# Side-chain swaps in a minibinder against a Calditrichota response regulator

A tyrosine stands on one helix of the target, a DNA-binding response regulator from a Calditrichota bacterium. Leucines, isoleucines and prolines make up much of the surrounding site, along with polar and charged residues.

Target sequence: MKKIKLLVSSRPKLLSEVIRNLINSQLDMEVVGEVLDPLQLYLYIQKTHVHGIVITPLNANGEPKICSILLNEQHHLKILTLSSKSEAAYLYQFGMKRLRIDDPSPQSIIDTLRSVCDNSNGYQTLLVG

Starting binder, 64 residues: SAEDRLLREVDEKMYRVLIDGEGDRALIEEVARLLRRVASGKYDPTIKKLAEKMIEIFEAMARQ

Backbone model:
């Protein structure tokens, strides 16, 4: 079974460890890298196949512009932002307005990532008949 | 090195704009100036090409 490959960009170290452990505890997901700096993040997605990115801004002073930059570079990416200052997470997808996820929990974060990053489930759904 | 310090400064200020969402025009213009120093400096060609791409992005943001 092909695993969902996720990149983590979280500057608070303890939060980064929590996110990594949460993702890696799932049978169908894995963290393939942890990249903090914008230049390195941009370079990483050009060299390495990933399905999505979890970004945790240090300070949520405004909407992160990095999401549109990365999505313009790699249209298939799914980007989830989670801020320690905000009670919401946001999902960014190419060509779509961001989706607000109220009161995110470990399970709702995982369910969201699984739903948007799992290309194979669509074919299995079609075969149910 | 001076090259490493410049890259760290660029990365930190880019982070403030791109990830933390700071919209200060002075900061955005400063990042563009620092990126120009990276693009003209003693850096790996891949880094210099990336800096040139980022200059375009930051200059467009500064005009907003």
């Amino acid at each position: 079974m092909k695993k969902i490959k996720l990149l983590v960009s979280s500057r608070p170290k303890l939060l980064s460890e929590v996110i990594r452990n949460l993702i890696n505890s799932q049978l169908d997901m894995e963290v393939v890298g942890e990249v903090l700096d914008p230049l390195q993040l941009y370079l990483y997605i050009q060299k390495t196949h990933v399905h999505g990115i979890v970004i945790t801004p240090l300070n949520a002073n405004g909407e992160p512009k990095i999401c549109s930059i990365l999505l313009n570079e790699q249209h298939h990416l799914k980007i989830l932002t989670l801020s320690s200052k905000s009670e919401a997470a946001y999902l960014y997808q190419f060509g779509m307005k961001r989706l607000r996820i109220d009161d995110p929990s470990p399970q709702s974060i995982i369910d969201t990532l699984r739903s948007v990053c799992d290309n194979s489930n669509g074919y299995q759904t079609l075969l149910v008949g | 090195s001076a090259e490493d310090r410049l890259l760290r400064e660029v990365d930190e200020k880019m982070y403030r704009v791109l990830i933390d969402g700071e919209g200060d025009r002075a900061l955005i213009e400063e990042v563009a100036r620092l990126l120009r120093r990276v693009a003209s400096g003693k850096y790996d060609p891949t880094i210099k090409k990336l800096a040139e791409k980022m200059i375009e992005i930051f200059e467009a943001m500064a005009r907003q």

All structures and binding effects described here are computed, not measured.

The binder's first helix meets target Pro38, Leu39, Ile66 and the loop around Leu58, while its third helix lies against target Tyr42 and Ile69. Each candidate is made from the best design so far, called the parent, and compared with it.

## L18F

What happens when binder Leu18, in the first helix, becomes phenylalanine?

Result: The candidate ranks far lower and is dropped. Leu18 packs against target Ile66 and Ile69, and its backbone hydrogen-bonds to those of target Lys65 and Ile66. Phenylalanine keeps all this and also reaches target Pro38, so the contacts do not explain the loss. The ring may fit the space poorly.

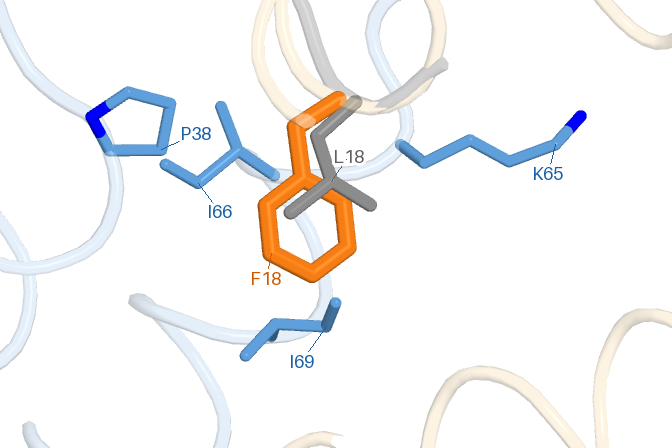
L18F beside target Pro38, Lys65, Ile66 and Ile69, with the old side chain gray, the new one orange and target residues blue. In every panel, a dashed line is a polar contact in that particular model; the discussion ignores those that don't recur across predictions.

## D20N

How does a neutral amide fare in place of binder Asp20, at the end of the first helix?

Result: It is predicted to bind much more weakly, so the parent stays. Aspartate hydrogen-bonds to target Leu58 and Asn59 and, through its backbone, to target Asn61 and Gly62. Asparagine retains only part of that network, and binder Tyr15 loses its bond to target Leu58. The carboxylate probably suits this loop better.

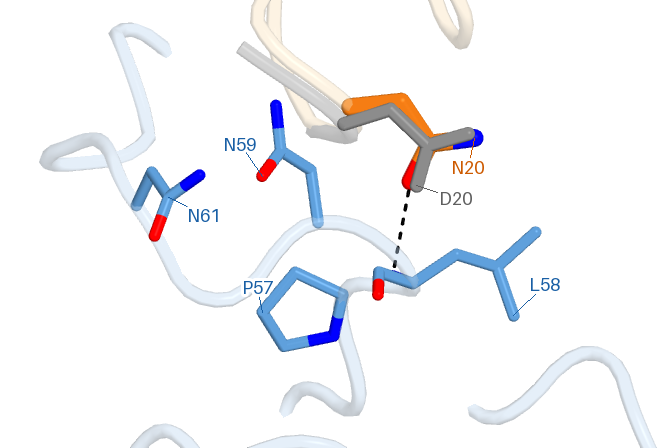
D20N with target Pro57, Leu58, Asn59 and Asn61.

## I19L/E22Y

What if binder Ile19, in the first helix, becomes leucine and Glu22, in the following loop, becomes tyrosine?

Result: The pair is predicted to destabilize the complex greatly and is discarded. Position 19 keeps target Ile66 but trades Pro57 for Pro38, while position 22 still touches target Asn61. Losing the loop proline may matter, but neither swap can be blamed alone.

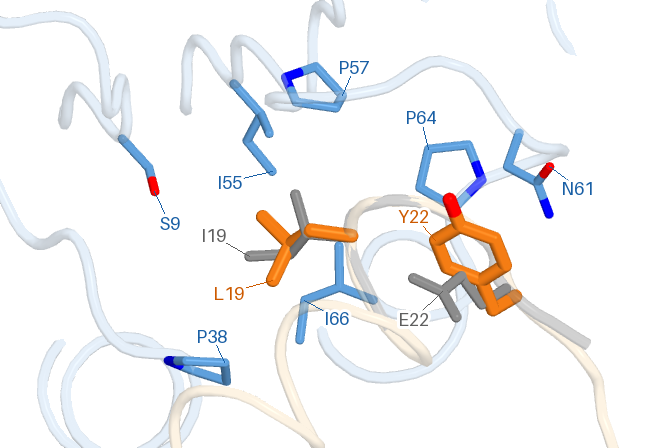
I19L/E22Y with target Pro38, Pro57, Asn61 and Ile66.

## I19F

What does phenylalanine do in place of binder Ile19?

Result: This candidate is expected to be a much weaker binder, and Ile19 stays. The ring keeps target Ile66 but leaves Pro57 for Pro38 and Ile55. Binder Tyr15 loses its hold on target Leu58, and binder Asp20 loses a hydrogen bond to target Asn59, suggesting that the bulk disturbs neighboring contacts.

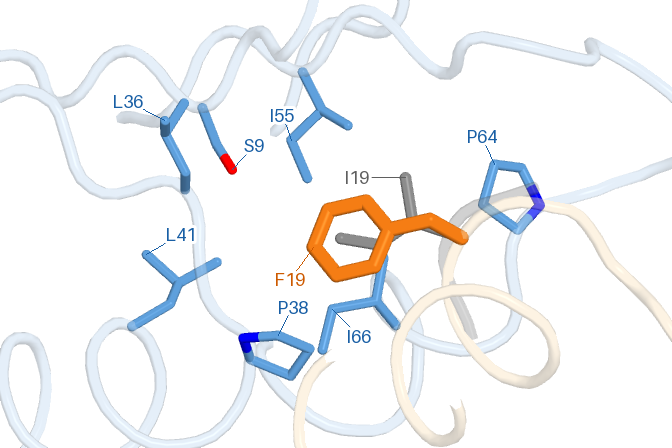
I19F among target Pro38, Ile55, Pro64 and Ile66.

## D11N/Y15H

What follows when binder Asp11 becomes asparagine and Tyr15 becomes histidine, both in the first helix?

Result: The candidate is predicted to bind more tightly and becomes the parent. Asp11 sits near the like charge of target Asp37. Neutral Asn11 packs against target Asp37, Pro38 and Leu39 and hydrogen-bonds to the Leu39 backbone. His15 keeps target Arg11 and Pro38 but gives up Leu58, and binder Asp20 lets go of target Asn59. Relief of repulsion plausibly outweighs these losses, though neither swap is tested alone.

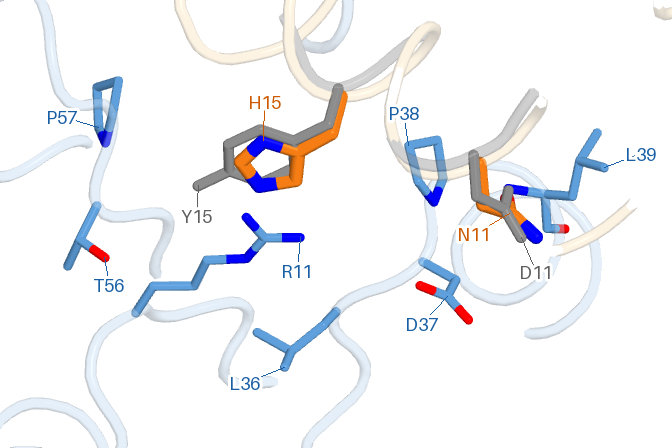
D11N/Y15H with target Arg11, Asp37, Pro38 and Leu39.

## D20L

How does leucine compare with aspartate at binder position 20?

Result: It ranks lower, and Asp20 is retained. In this parent, aspartate rests against target Leu58 and hydrogen-bonds to its backbone. Leucine loses both interactions and makes only a backbone bond to target Asn61. A nonpolar side chain cannot hydrogen-bond to the loop, which likely contributes.

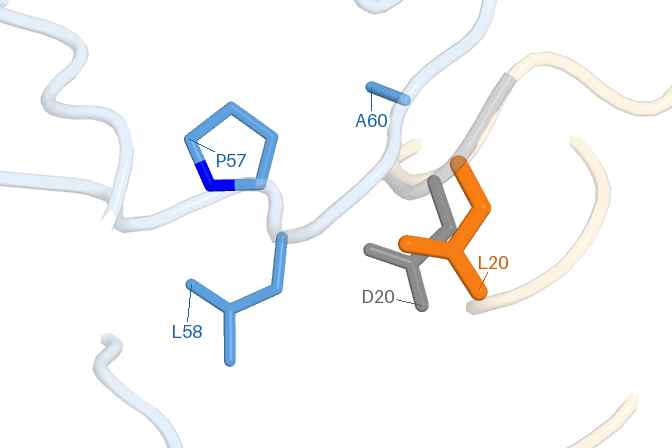
D20L near target Pro57, Leu58 and Ala60.

## E12K

What is the effect of reversing the charge at binder Glu12, in the first helix?

Result: Predicted binding is about the same, and the parent stays. Glutamate's salt bridge to target Arg11 disappears, and lysine finds no lasting partner. Binder Asp20 now pairs with that arginine, which may compensate.

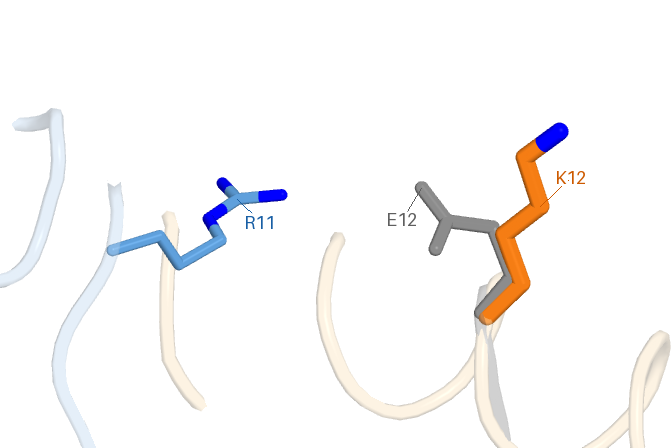
E12K and target Arg11.

## K53R

Does it matter whether binder position 53, in the third helix, is lysine or arginine?

Result: The ranking hardly moves, so Lys53 stays. Both side chains are long and positive, and both only graze target Tyr42, leaving the interface much as it was.

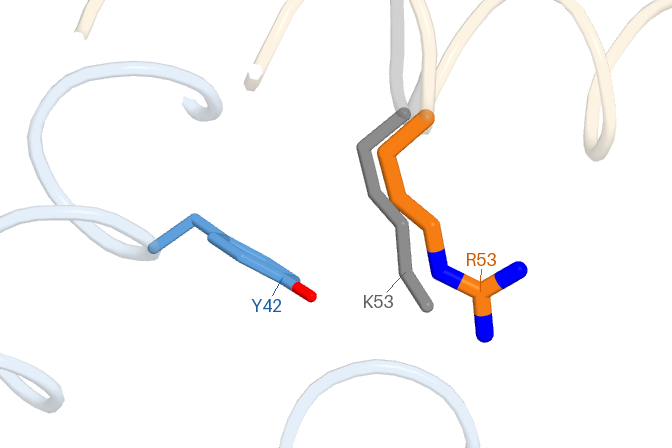
K53R beside target Tyr42.

## K53M

What about uncharged methionine in place of binder Lys53?

Result: The candidate is expected to be a weaker binder and is set aside. Methionine packs more fully against target Tyr42, but binder Leu50 loses contact with target Leu39. The local gain may cost more than it brings.

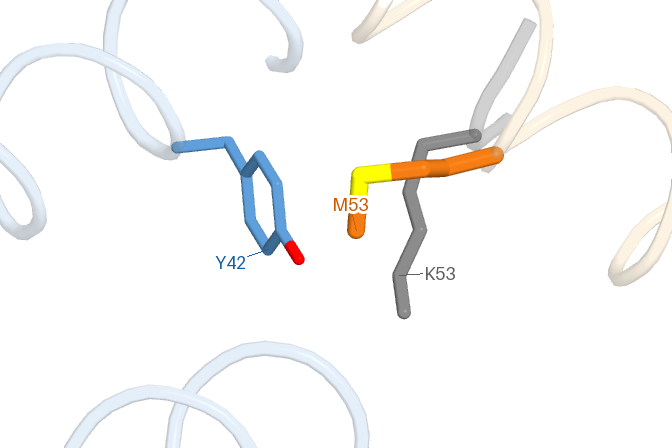
K53M beside target Tyr42.

## M54F

How does the complex respond when binder Met54, in the third helix, becomes phenylalanine?

Result: The swap is predicted to stabilize the complex and is carried forward. Methionine packs only against target Tyr42, whereas phenylalanine spans target Leu39, Tyr42 and Ile69. A broad nonpolar ring seems well matched to this hydrophobic patch.

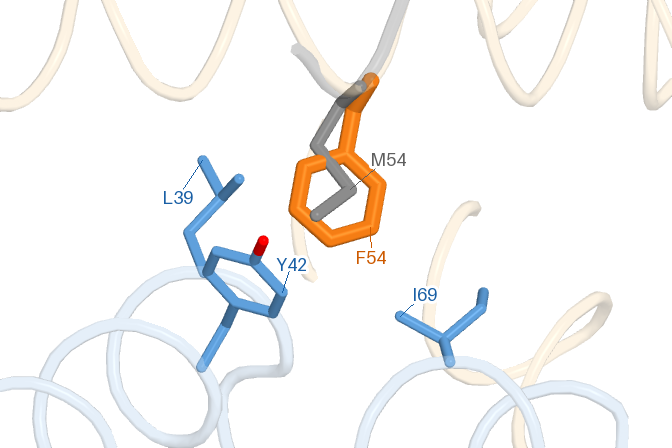
M54F with target Leu39, Tyr42 and Ile69.

## L7Y

What changes with tyrosine in place of binder Leu7, early in the first helix?

Result: The candidate ranks higher and is the new parent. Leucine only brushes target Leu39. Tyrosine lies against target Leu39 and Gln40 and hydrogen-bonds to Gln40. Its longer reach and polar tip probably suit this mix of nonpolar and polar neighbors.

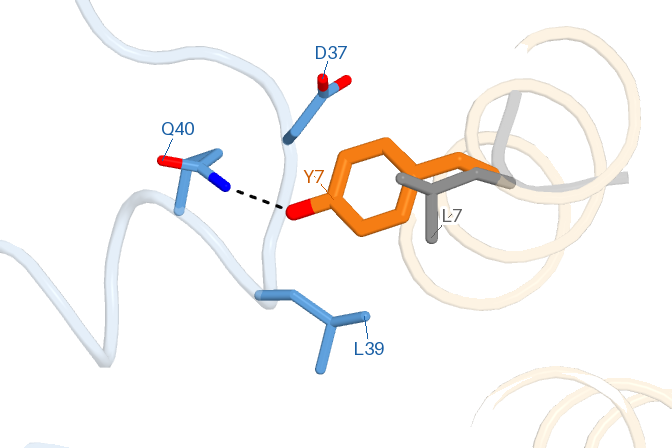
L7Y with target Asp37, Leu39 and Gln40.

## M61Q

What if binder Met61, late in the third helix, becomes glutamine?

Result: Predicted binding is essentially unchanged, and Met61 remains. Either side chain rests against target Lys65, so similar length may be enough here. An added contact between binder Ile57 and target Ile69 brings no evident benefit.

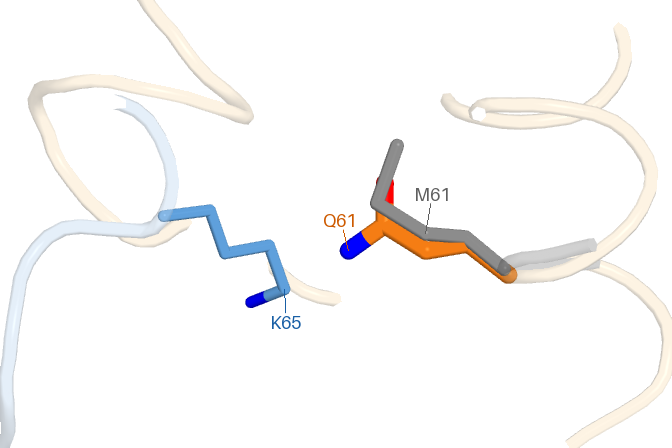
M61Q beside target Lys65.

## L18A

What comes of trimming binder Leu18 to alanine?

Result: The candidate is predicted to bind more weakly and is not kept. The backbone hydrogen bonds to target Lys65 and Ile66 survive, but this position's packing against target Ile66 and Ile69 is gone. Binder Ile57 picks up contact with Ile69, apparently too little to replace it.

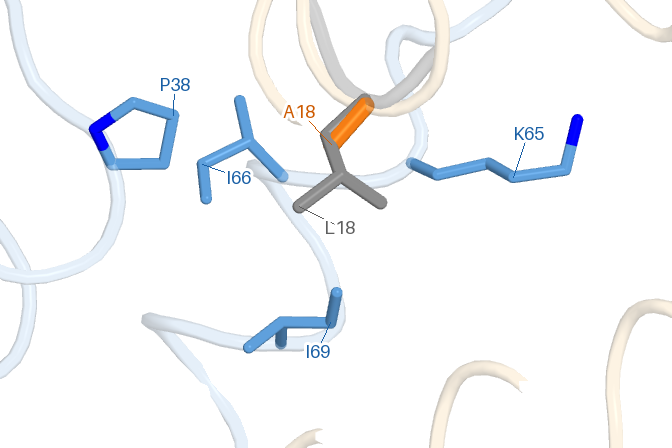
L18A with target Pro38, Lys65, Ile66 and Ile69.

## F54Y

How does tyrosine, with its extra hydroxyl, fare in place of binder Phe54?

Result: The swap is predicted to destabilize the complex, so Phe54 stays. Both rings touch target Leu39, Tyr42 and Ile69, and the contacts offer no explanation. One possibility is the cost of placing a hydroxyl in nonpolar surroundings without a bonding partner.

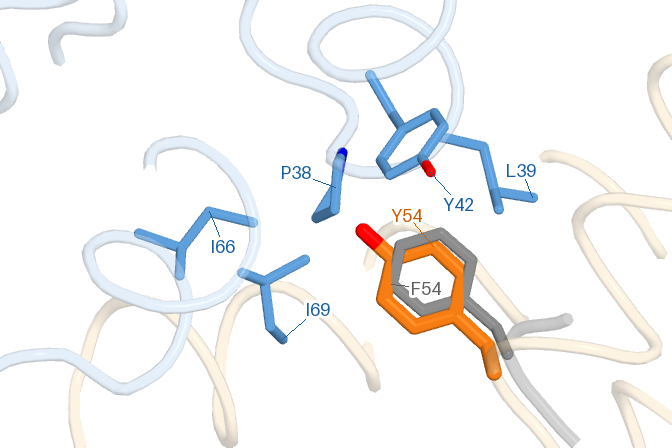
F54Y among target Pro38, Leu39, Tyr42, Ile66 and Ile69.

## T46D

What does aspartate do in place of binder Thr46, in the third helix?

Result: The candidate ranks about level with the parent, which is retained. Threonine's packing against target Leu43 gives way to a salt bridge with target Lys47, while binder Leu50 loses target Leu39. The gain and the losses may roughly cancel.

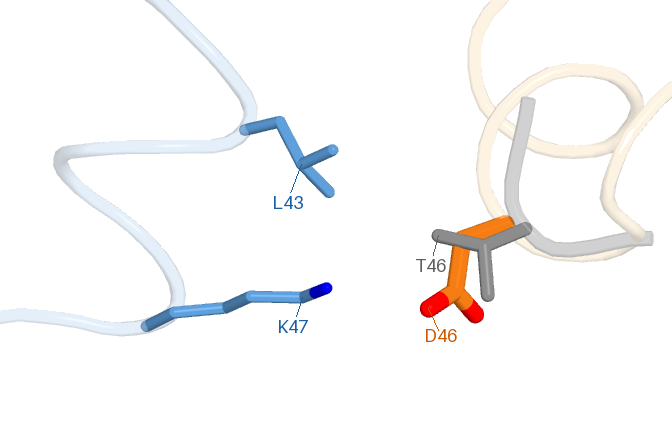
T46D with target Leu43 and Lys47.

## Y7S/L18R

What happens when binder Tyr7 becomes serine and Leu18 becomes arginine?

Result: This is expected to be a far weaker binder, and both swaps are dropped. The candidate cannot be placed reliably on the target, so its contacts are unknown. Serine may be too short to reach target Gln40, and arginine would bring charge to target Ile66 and Ile69, but their effects cannot be separated.

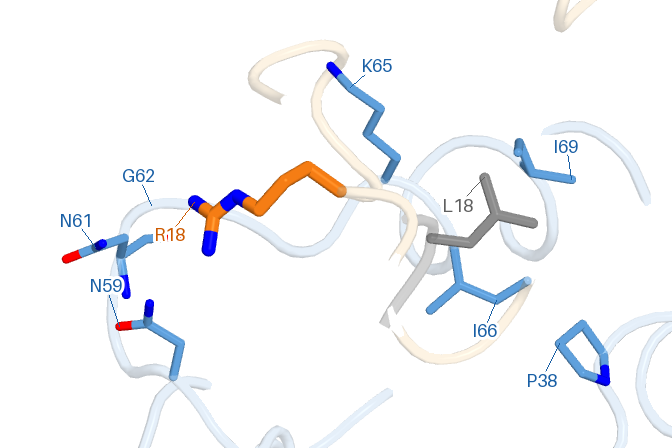
L18R laid onto the parent's pose, near target Pro38, Lys65, Ile66 and Ile69.

## F54I

How does isoleucine compare with phenylalanine at binder position 54?

Result: It ranks lower, and the ring is kept. Isoleucine only skims target Leu39 and Tyr42 and no longer reaches Ile69. Binder Lys53 gains bonds to target Tyr42 and Glu73, and binder Ile57 meets target Ile69, yet these apparently cannot replace the ring's coverage.

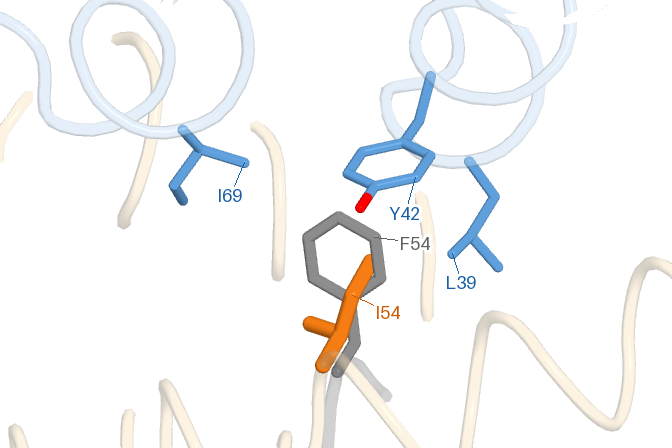
F54I with target Leu39, Tyr42 and Ile69.

## V10Y/K53W

What if binder Val10, in the first helix, becomes tyrosine and Lys53 becomes tryptophan?

Result: The pair is predicted to bind far more weakly and is discarded. In the parent, Val10 lightly touches target Leu39 and Lys53 lies against target Tyr42. The candidate's modelled position is too uncertain to assign contacts. Either large ring might crowd the interface or disturb the binder's fold.

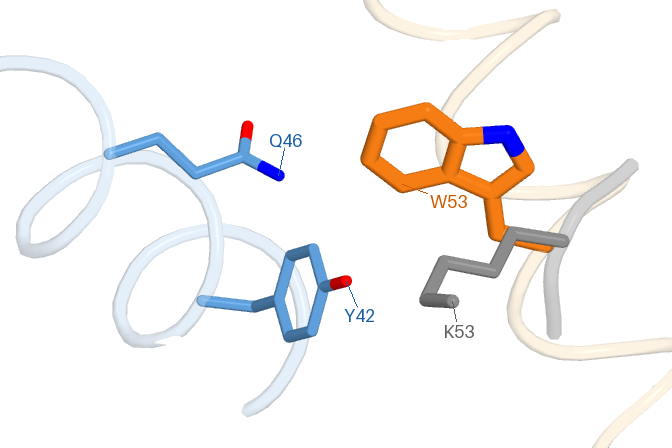
K53W near target Tyr42 and Gln46.

## I57V

What is the effect of shortening binder Ile57, in the third helix, to valine?

Result: The ranking is about the same, and the parent stays. Both residues make only glancing contact with target Ile69, so there is probably little to lose.

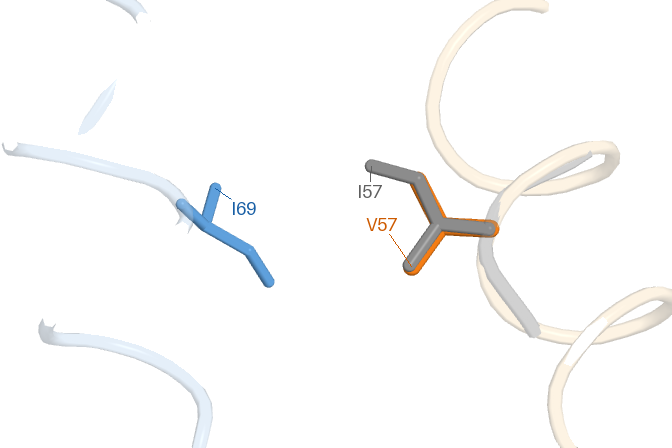
I57V beside target Ile69.

## The final design: L7Y/D11N/Y15H/M54F

The best design overall carries these four swaps. It ranks far higher than the starting binder, and its interface is predicted with confidence.

Final sequence: SAEDRLYREVNEKMHRVLIDGEGDRALIEEVARLLRRVASGKYDPTIKKLAEKFIEIFEAMARQ

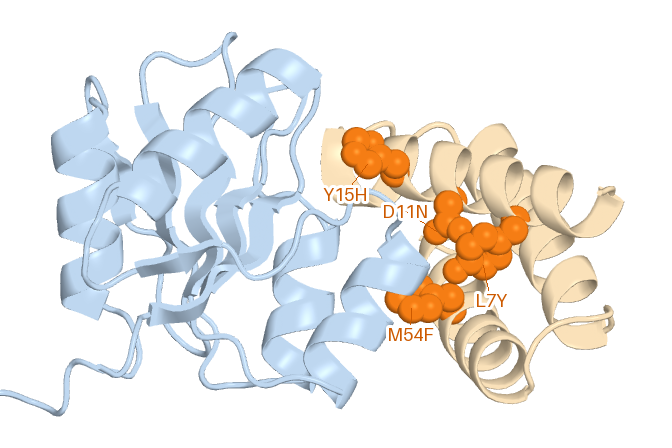
The whole final complex, with the target pale blue, the binder pale orange and side chains that differ from the start as orange spheres.

## What this target wants from a binder

The predictions favor closely fitted nonpolar side chains at the center of the interface. At binder position 54, phenylalanine covers target Leu39, Tyr42 and Ile69 and outranks methionine, isoleucine and tyrosine. At binder position 18, leucine suits target Ile66 and Ile69 better than alanine or phenylalanine does. Binder Ile19 is favored against target Pro57 and Ile66. Binder Met14 and Leu50 add packing, though neither is varied.

Around this core, the predictions favor well-placed hydrogen bonds: binder Tyr7 to target Gln40, binder Asp20 to the backbone of target Leu58, and binder Asn11, introduced together with His15, to the backbone of target Leu39. Binder positions 12, 46, 57 and 61 each tolerate the one alternative tried, while position 53 does better with lysine or arginine than with methionine.

The predictions argue against phenylalanine at binder positions 18 and 19, against replacing the carboxylate of Asp20, and against the pairs I19L/E22Y, Y7S/L18R and V10Y/K53W. A negative charge facing target Asp37 is probably also best avoided.